Scientist: The target is a bacterial HTH hxlR-type domain-containing protein.

Target sequence: MDCYIHVSTTIQAIGGRWKMLILWHLEEGERRYNELRRLIPGVSQKMLSQQLKELEQDGLIERKVFPETPPRVEYAMTPYGKTLRPIFDIMYEWGVNHRQRQTTEGTE

Starting minibinder sequence: SEEEEEFEEDEEKNREILRKLIERGKEEYEEEGGSDETLKKFIEKYEYYVENSDDVLDFYGSLLTLTDDPDEIFDKLLEYA

Predicted structure:
């Protein structure tokens, strides 16, 4: 009955400031490296590179190389990564409710 | 904005790194007598792109997800030349 270890495993795979934002944007379609940098304000080049490496190591995204000159590289969610969608949907709904609660409680 | 300014600074630093890698390729090409076709293709393709293409900076950025070792980056650039 160590259900906390399963939640911890999820946090290790997708937790932190940047991984969820990266995955959210990749849910919308394939992205190039510099597109992700522009879509995620405040992420450094070093941090984005490390986060993408970790997401790929966990099998959640794939790095696709197209043989152009220079090569075009795109990041996309894998089929396994797409199984996170229900988690994202519930987190979104919870966040909406929590923000509404903060606004109501702050003004009361 | 500070984020746009930081992005632009990173891009200029990356472009300078690529310029240095191109100069390395030219030096190696001369040292081996001007016959290495891989080095020749690298020089011909990237010398123009480093100054005139944002796509080469995107490719460079994507290589940082694989390695931060300059020798490995150079080898990757040659591989895709």
């Amino acid at each position: 009955m160590d259900c906390y270890i399963h939640v911890s495993t999820t946090i290790q795979a997708i937790g932190g400031r940047w991984k969820m934002l990266i995955l959210w944007h990749l849910e919308e379609g394939e992205r190039r490296y510099n597109e992700l940098r522009r879509l995620i304000p405040g992420v450094s080049q070093k941090m984005l590179s490390q986060q993408l490496k970790e997401l790929e190591q966990d099998g959640l995204i794939e790095r696709k190389v197209f043989p152009e000159t220079p090569p075009r590289v795109e990041y996309a969610m894998t089929p396994y990564g797409k199984t996170l969608r229900p988690i994202f949907d519930i987190m979104y709904e919870w966040g909406v409710n929590h923000r509404q609660r903060q606004t109501t409680e702050g003004t009361e | 904005s500070e984020e746009e300014e930081e992005f632009e600074e990173d891009e200029e630093k990356n472009r300078e790194i690529l310029r240095k890698l191109i100069e390395r390729g030219k030096e190696e090409y001369e040292e081996e007598g001007g016959s290495d076709e891989t080095l020749k293709k690298f020089i011909e393709k990237y010398e123009y792109y480093v100054e005139n293409s944002d796509d080469v900076l995107d490719f460079y950025g994507s290589l940082l997800t694989l390695t931060d070792d300059p020798d490995e980056i150079f080898d990757k650039l040659l591989e895709y030349a």

All structures and binding effects here are computed with a model, not measured.

In the binder's first helix, F7 rests against target N34, R37 and R38. What is the predicted impact of F7E on binding strength?

Colleague: It decreases. E7 only grazes R37, and binder E11 loses its salt bridge to that arginine. Nearby arginines might seem to invite an acid, but the ring's broad contact probably matters more. The starting design remains the template, the best so far, on which each variant is built.

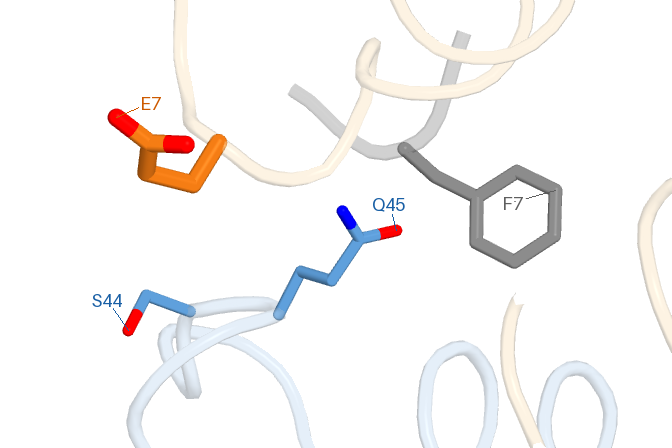
F7E near target S44 and Q45, with the old binder overlaid on the new pose; close-ups show old side chains gray, new ones orange and target residues blue. The close-ups each come from a single predicted structure, whose polar contacts are dashed; the discussion ignores those that don't recur across predictions.

Scientist: Binder E3 touches target P41, E11 bonds with N34 and R37, and F59 lies against P71 and V73. Is combining E3Y, E11I and F59W bad news for binding?

Colleague: Neither good nor bad, by prediction, so the template stays. Y3 also reaches target G42, I11 gives up the polar bonds, and W59 keeps the same partners. Gains and losses may cancel.

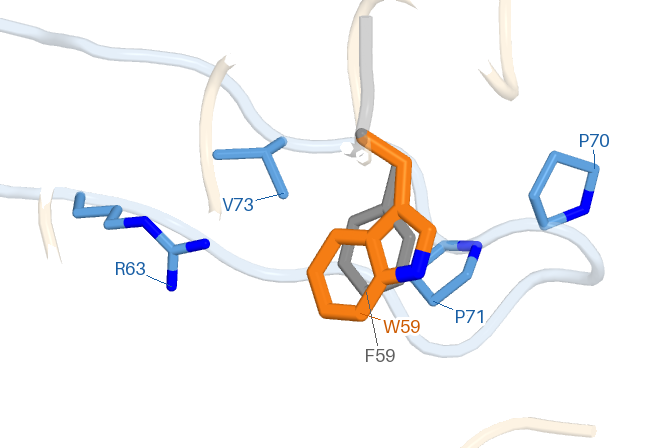
F59W with target R63, P70, P71 and V73.

Scientist: Binder Y49 contacts target T69 and P70. D58 pairs with R32 and hydrogen-bonds to the backbone of Y33 and N34, while S62 bonds to R63 beside V73 and Y75. Does the Y49H, D58S, S62Q variant weaken or strengthen association?

Colleague: It greatly weakens predicted association, and the model cannot place the binder reliably. Disturbing the polar anchors of the third helix is a plausible cause, but no single replacement can be blamed.

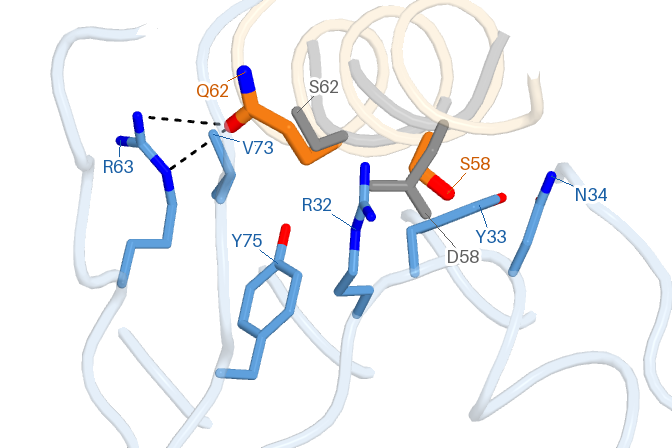
S62Q and D58S with target R32, Y33, N34, R63, V73 and Y75.

Scientist: Binder V56 touches target P70, F59 touches P71 and V73, and L66 meets R63. True or false: V56E, F59Y and L66W together would favor binding over the template.

Colleague: False; they are predicted to disfavor it strongly. Each keeps its partners, and Y59 adds P70, but binder Y49 leaves P70, Y80 leaves target V65, and the salt bridge from E11 to target R37 disappears. Added bulk and charge may unsettle this largely nonpolar patch.

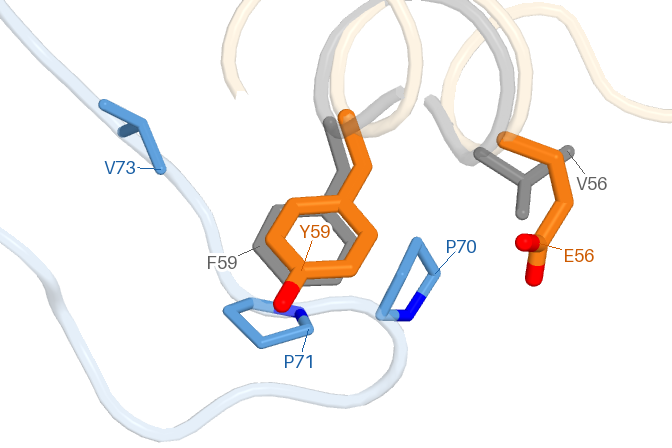
F59Y and V56E with target P70, P71 and V73.

Scientist: Binder E11 has a hydrogen bond to target N34 and a salt bridge to R37. Does E11Q cost us anything?

Colleague: No, it gains predicted binding and becomes the template. The neutral amide keeps the N34 bond, although the salt bridge goes and binder D10 packs less against R37. The contacts don't explain the gain, but the charge at 11 appears dispensable.

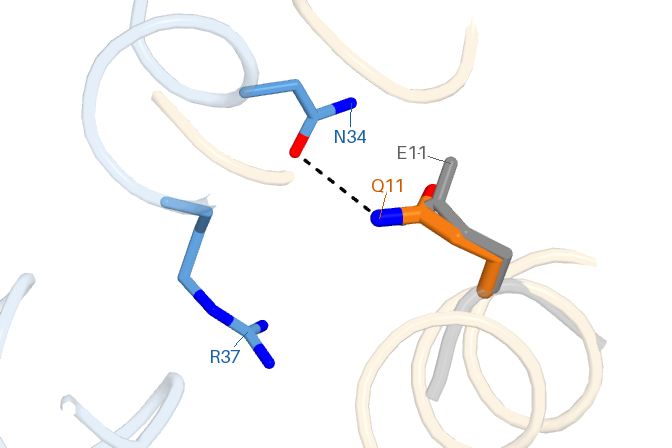
E11Q with target N34 and R37.

Scientist: Y49, in the binder's second helix, leans on target T69 and P70. How does Y49N affect binding strength?

Colleague: Predicted strength falls. N49 makes no lasting contact with the target. Aromatic rings sit well against proline, and asparagine is probably too short and polar to cover this loop.

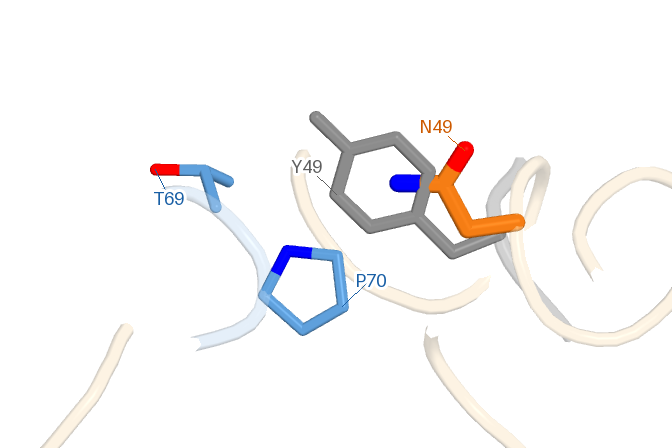
Y49N with target T69 and P70.

Scientist: Binder E3 meets target P41, N14 hydrogen-bonds to Q45, and F59 covers P71 and V73. Are E3R, N14S and F59Y together bad news?

Colleague: Yes, bad news for predicted binding. R3 and S14 keep those contacts and Y59 adds P70, but binder Y80 leaves target V65. That also happens in the earlier F59Y variant, so the hydroxyl may be disruptive, though neither variant isolates it.

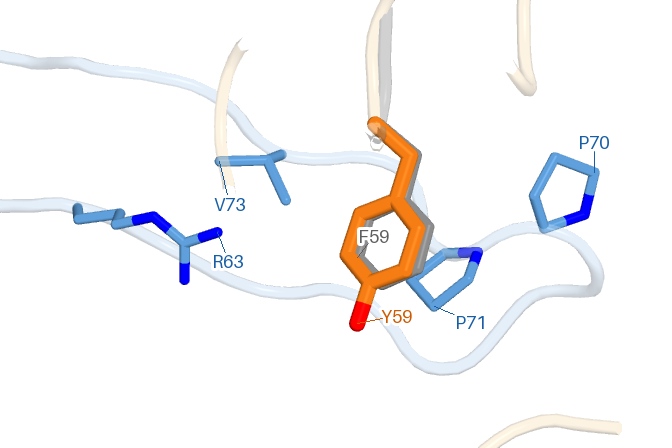
F59Y with target R63, P70, P71 and V73.

Scientist: G61, in the binder's third helix, just brushes target Y33 and S49. Does G61W weaken or strengthen association?

Colleague: It weakens it sharply in the prediction, leaving no dependable bound arrangement. Glycine probably lets the helix approach closely, where an indole ring has no room.

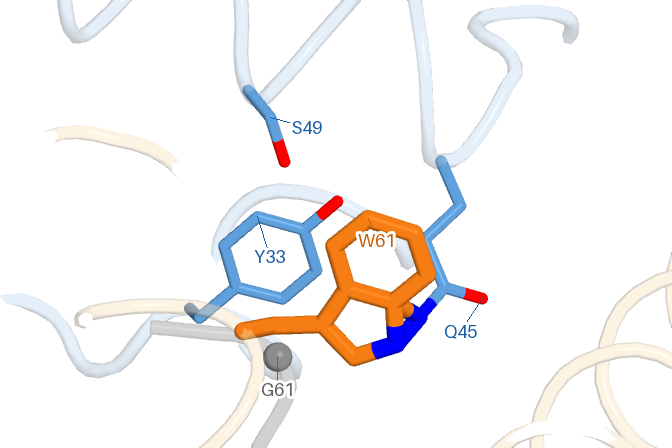
G61W with target Y33, Q45 and S49.

Scientist: Take the same glycine, with its light contact. True or false: G61Y would favor binding.

Colleague: False; predicted binding is far poorer. Y61 does contact target Y33, N34 and Q45 and hydrogen-bonds to R37. However, binder E3 leaves target P41, N14 loses Q45, and D58 loses its bond to the Y33 backbone. The ring seems to wedge established contacts apart.

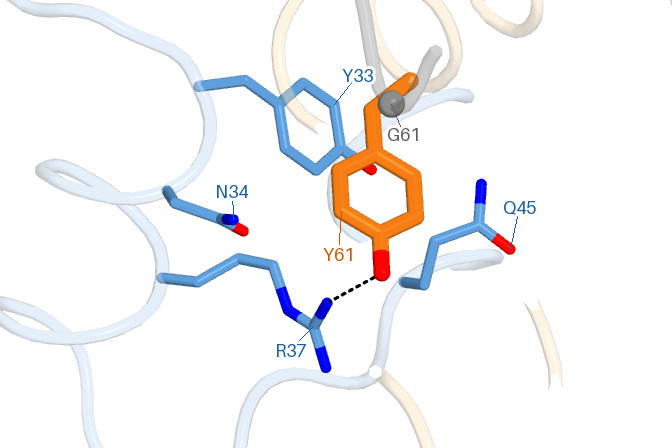
G61Y with target Y33, N34, R37 and Q45.

Scientist: Binder E6 only skims target R37 and S44. Does E6D cost any binding?

Colleague: No, predicted binding holds, and the template is unchanged. D6 still grazes R37. Shortening an acid probably matters little at the edge of the interface.

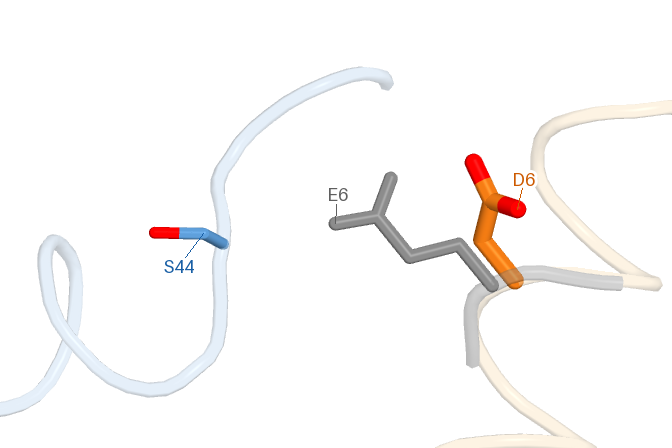
E6D with target S44.

Scientist: Binder E3 touches target P41, while Q11 and N14 hydrogen-bond to N34 and Q45, respectively. What do E3W, Q11T and N14L together do to binding strength?

Colleague: The model predicts a large decrease. W3 covers P41 and G42, T11 bonds to R37 instead, and L14 touches Q45 without bonding. Binder F7 also loses target N34. Giving up the amide hydrogen bonds may hurt, but the effects can't be separated.

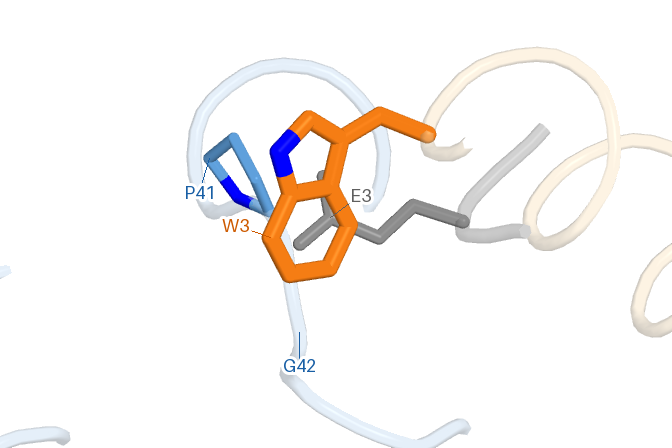
E3W with target P41 and G42.

Scientist: Back to binder F7, against target N34, R37 and R38. Is F7K bad news?

Colleague: Yes, very bad news for predicted affinity. K7 lies along R37 and bonds to its backbone, but loses N34 and R38. A new backbone bond from binder S62 to target Y75 doesn't compensate. Both charges fare poorly at 7, suggesting that the ring matters, and nearby arginines may also repel lysine.

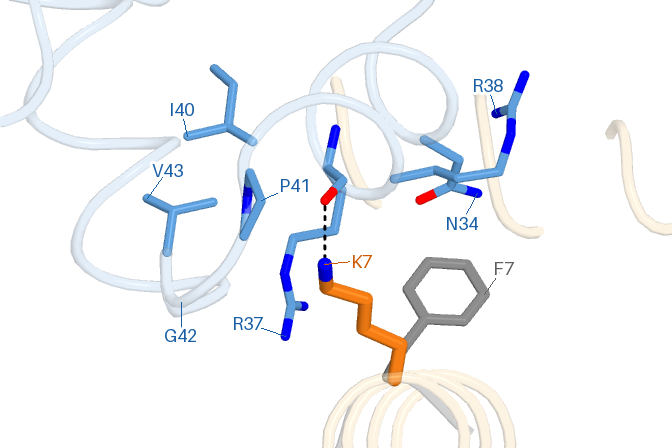
F7K with target N34, R37, R38 and the stretch from I40 to V43.

Scientist: Binder S62 hydrogen-bonds to target R63 and nestles against the strand carrying V73. Does S62K weaken or strengthen association?

Colleague: It is predicted to weaken it greatly, and the binder's placement becomes uncertain. A long, positive side chain probably suits neither the confined space nor the neighboring arginine.

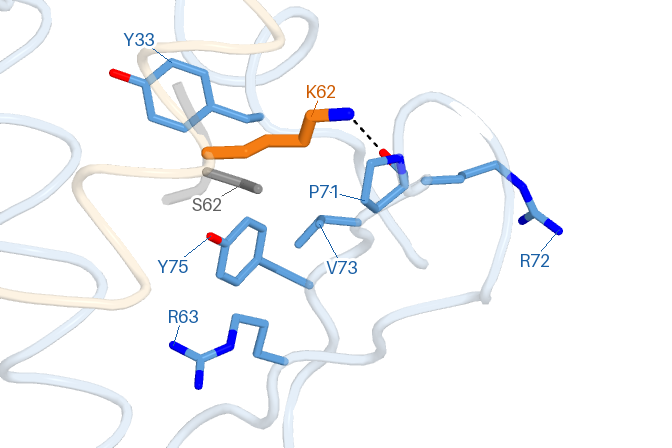
S62K with target Y33, R63, P71, R72, V73 and Y75.

Scientist: Binder V56 sits against target P70. True or false: V56L would favor binding.

Colleague: False; predicted binding is essentially unaffected, so valine stays. L56 touches the same proline, and either aliphatic side chain seems adequate.

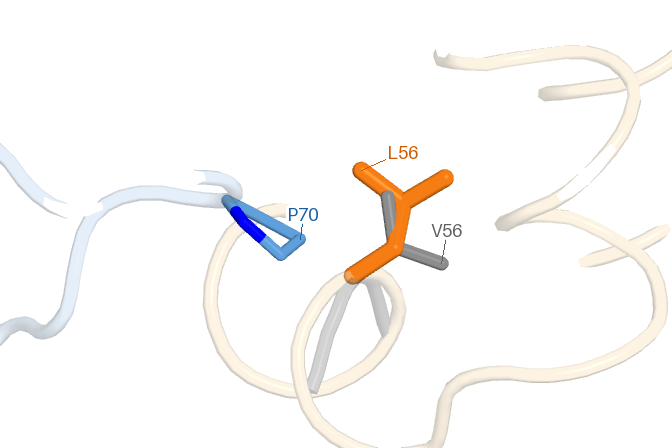
V56L with target P70.

Scientist: Binder E3 contacts target P41, while E2 and I22 have no persistent target partner. Do E2S, E3S and I22V together cost us anything?

Colleague: No, predicted binding improves, and this variant becomes the template. S3 lightly touches P41 and G42, S2 and V22 remain without steady contacts, and binder E4 gains a salt bridge to target R38. Trimming the neighboring glutamates may help E4 settle there, but no single replacement can take the credit.

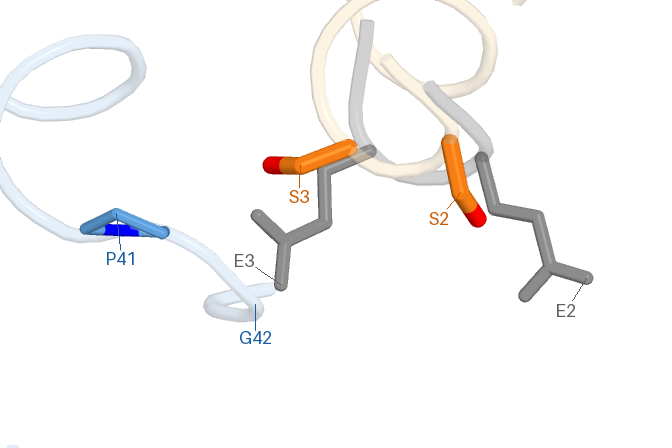
E3S and E2S with target P41 and G42.

Scientist: In this template, binder S62 still bonds to target R63 and touches V73. What is the impact of S62Y?

Colleague: Predicted binding strength drops steeply. Y62 touches both residues but loses the hydrogen bonds. Binder D58 trades its target Y33 backbone bond for a bond to N34, and F59 gains P70, while L66 leaves R63 and Y80 leaves V65. Like lysine, tyrosine is probably too large here.

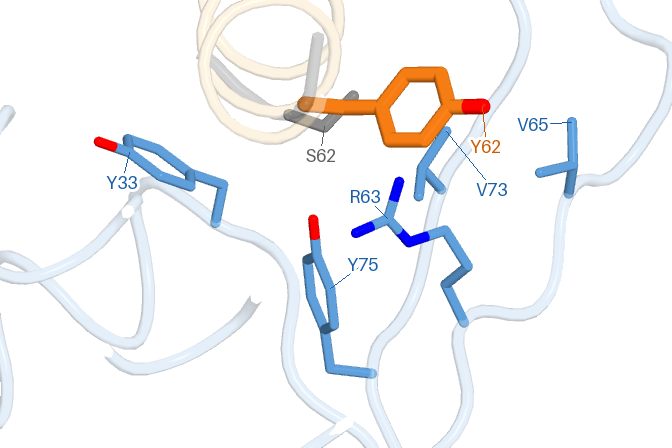
S62Y with target Y33, R63, V65, V73 and Y75.

Scientist: Which design is best overall?

Colleague: The one carrying E2S, E3S, E11Q and I22V. Its predicted binding is far better than the starting design's, and its interface is modelled with confidence.

Final sequence: SSSEEEFEEDQEKNREILRKLVERGKEEYEEEGGSDETLKKFIEKYEYYVENSDDVLDFYGSLLTLTDDPDEIFDKLLEYA

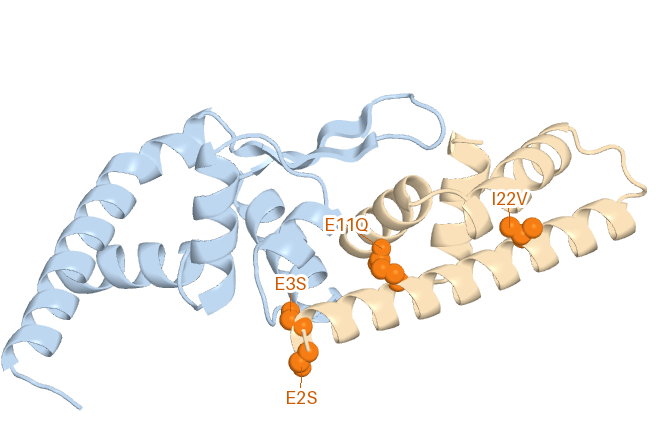
The final complex, with the target pale blue, the binder pale orange and side chains that differ from the start as orange spheres.

Scientist: What does this target want from a binder?

Colleague: The predictions favor a closely fitting third helix, with glycine at 61 and a small hydrogen-bonding serine at 62, facing target R63. Around them, binder D55 and D58 pair with target R32, D58 also bonds to the Y33 and N34 backbone, and T65 bonds to Y75. Binder L64 and L66 rest against target Q45 and R63. These supporting roles come from modelled contacts, not from single replacements.

The predictions also favor aromatic rings: binder F7 against target N34, R37 and R38, Y49 against T69 and P70, and, less directly tested, F59 and Y80 over the patch formed by V65, P71 and V73. In the first helix, binder E4 and E8 pair with target R38, D10 pairs with R37, and N14 bonds to Q45. Glutamine is preferred to glutamate at 11, the serines at 2 and 3 are supported only together with V22, and positions 6 and 56 tolerate conservative replacements.

The changes to avoid, by these predictions, are bulk at 61 or 62, a charged residue in place of F7, and a short polar one in place of Y49.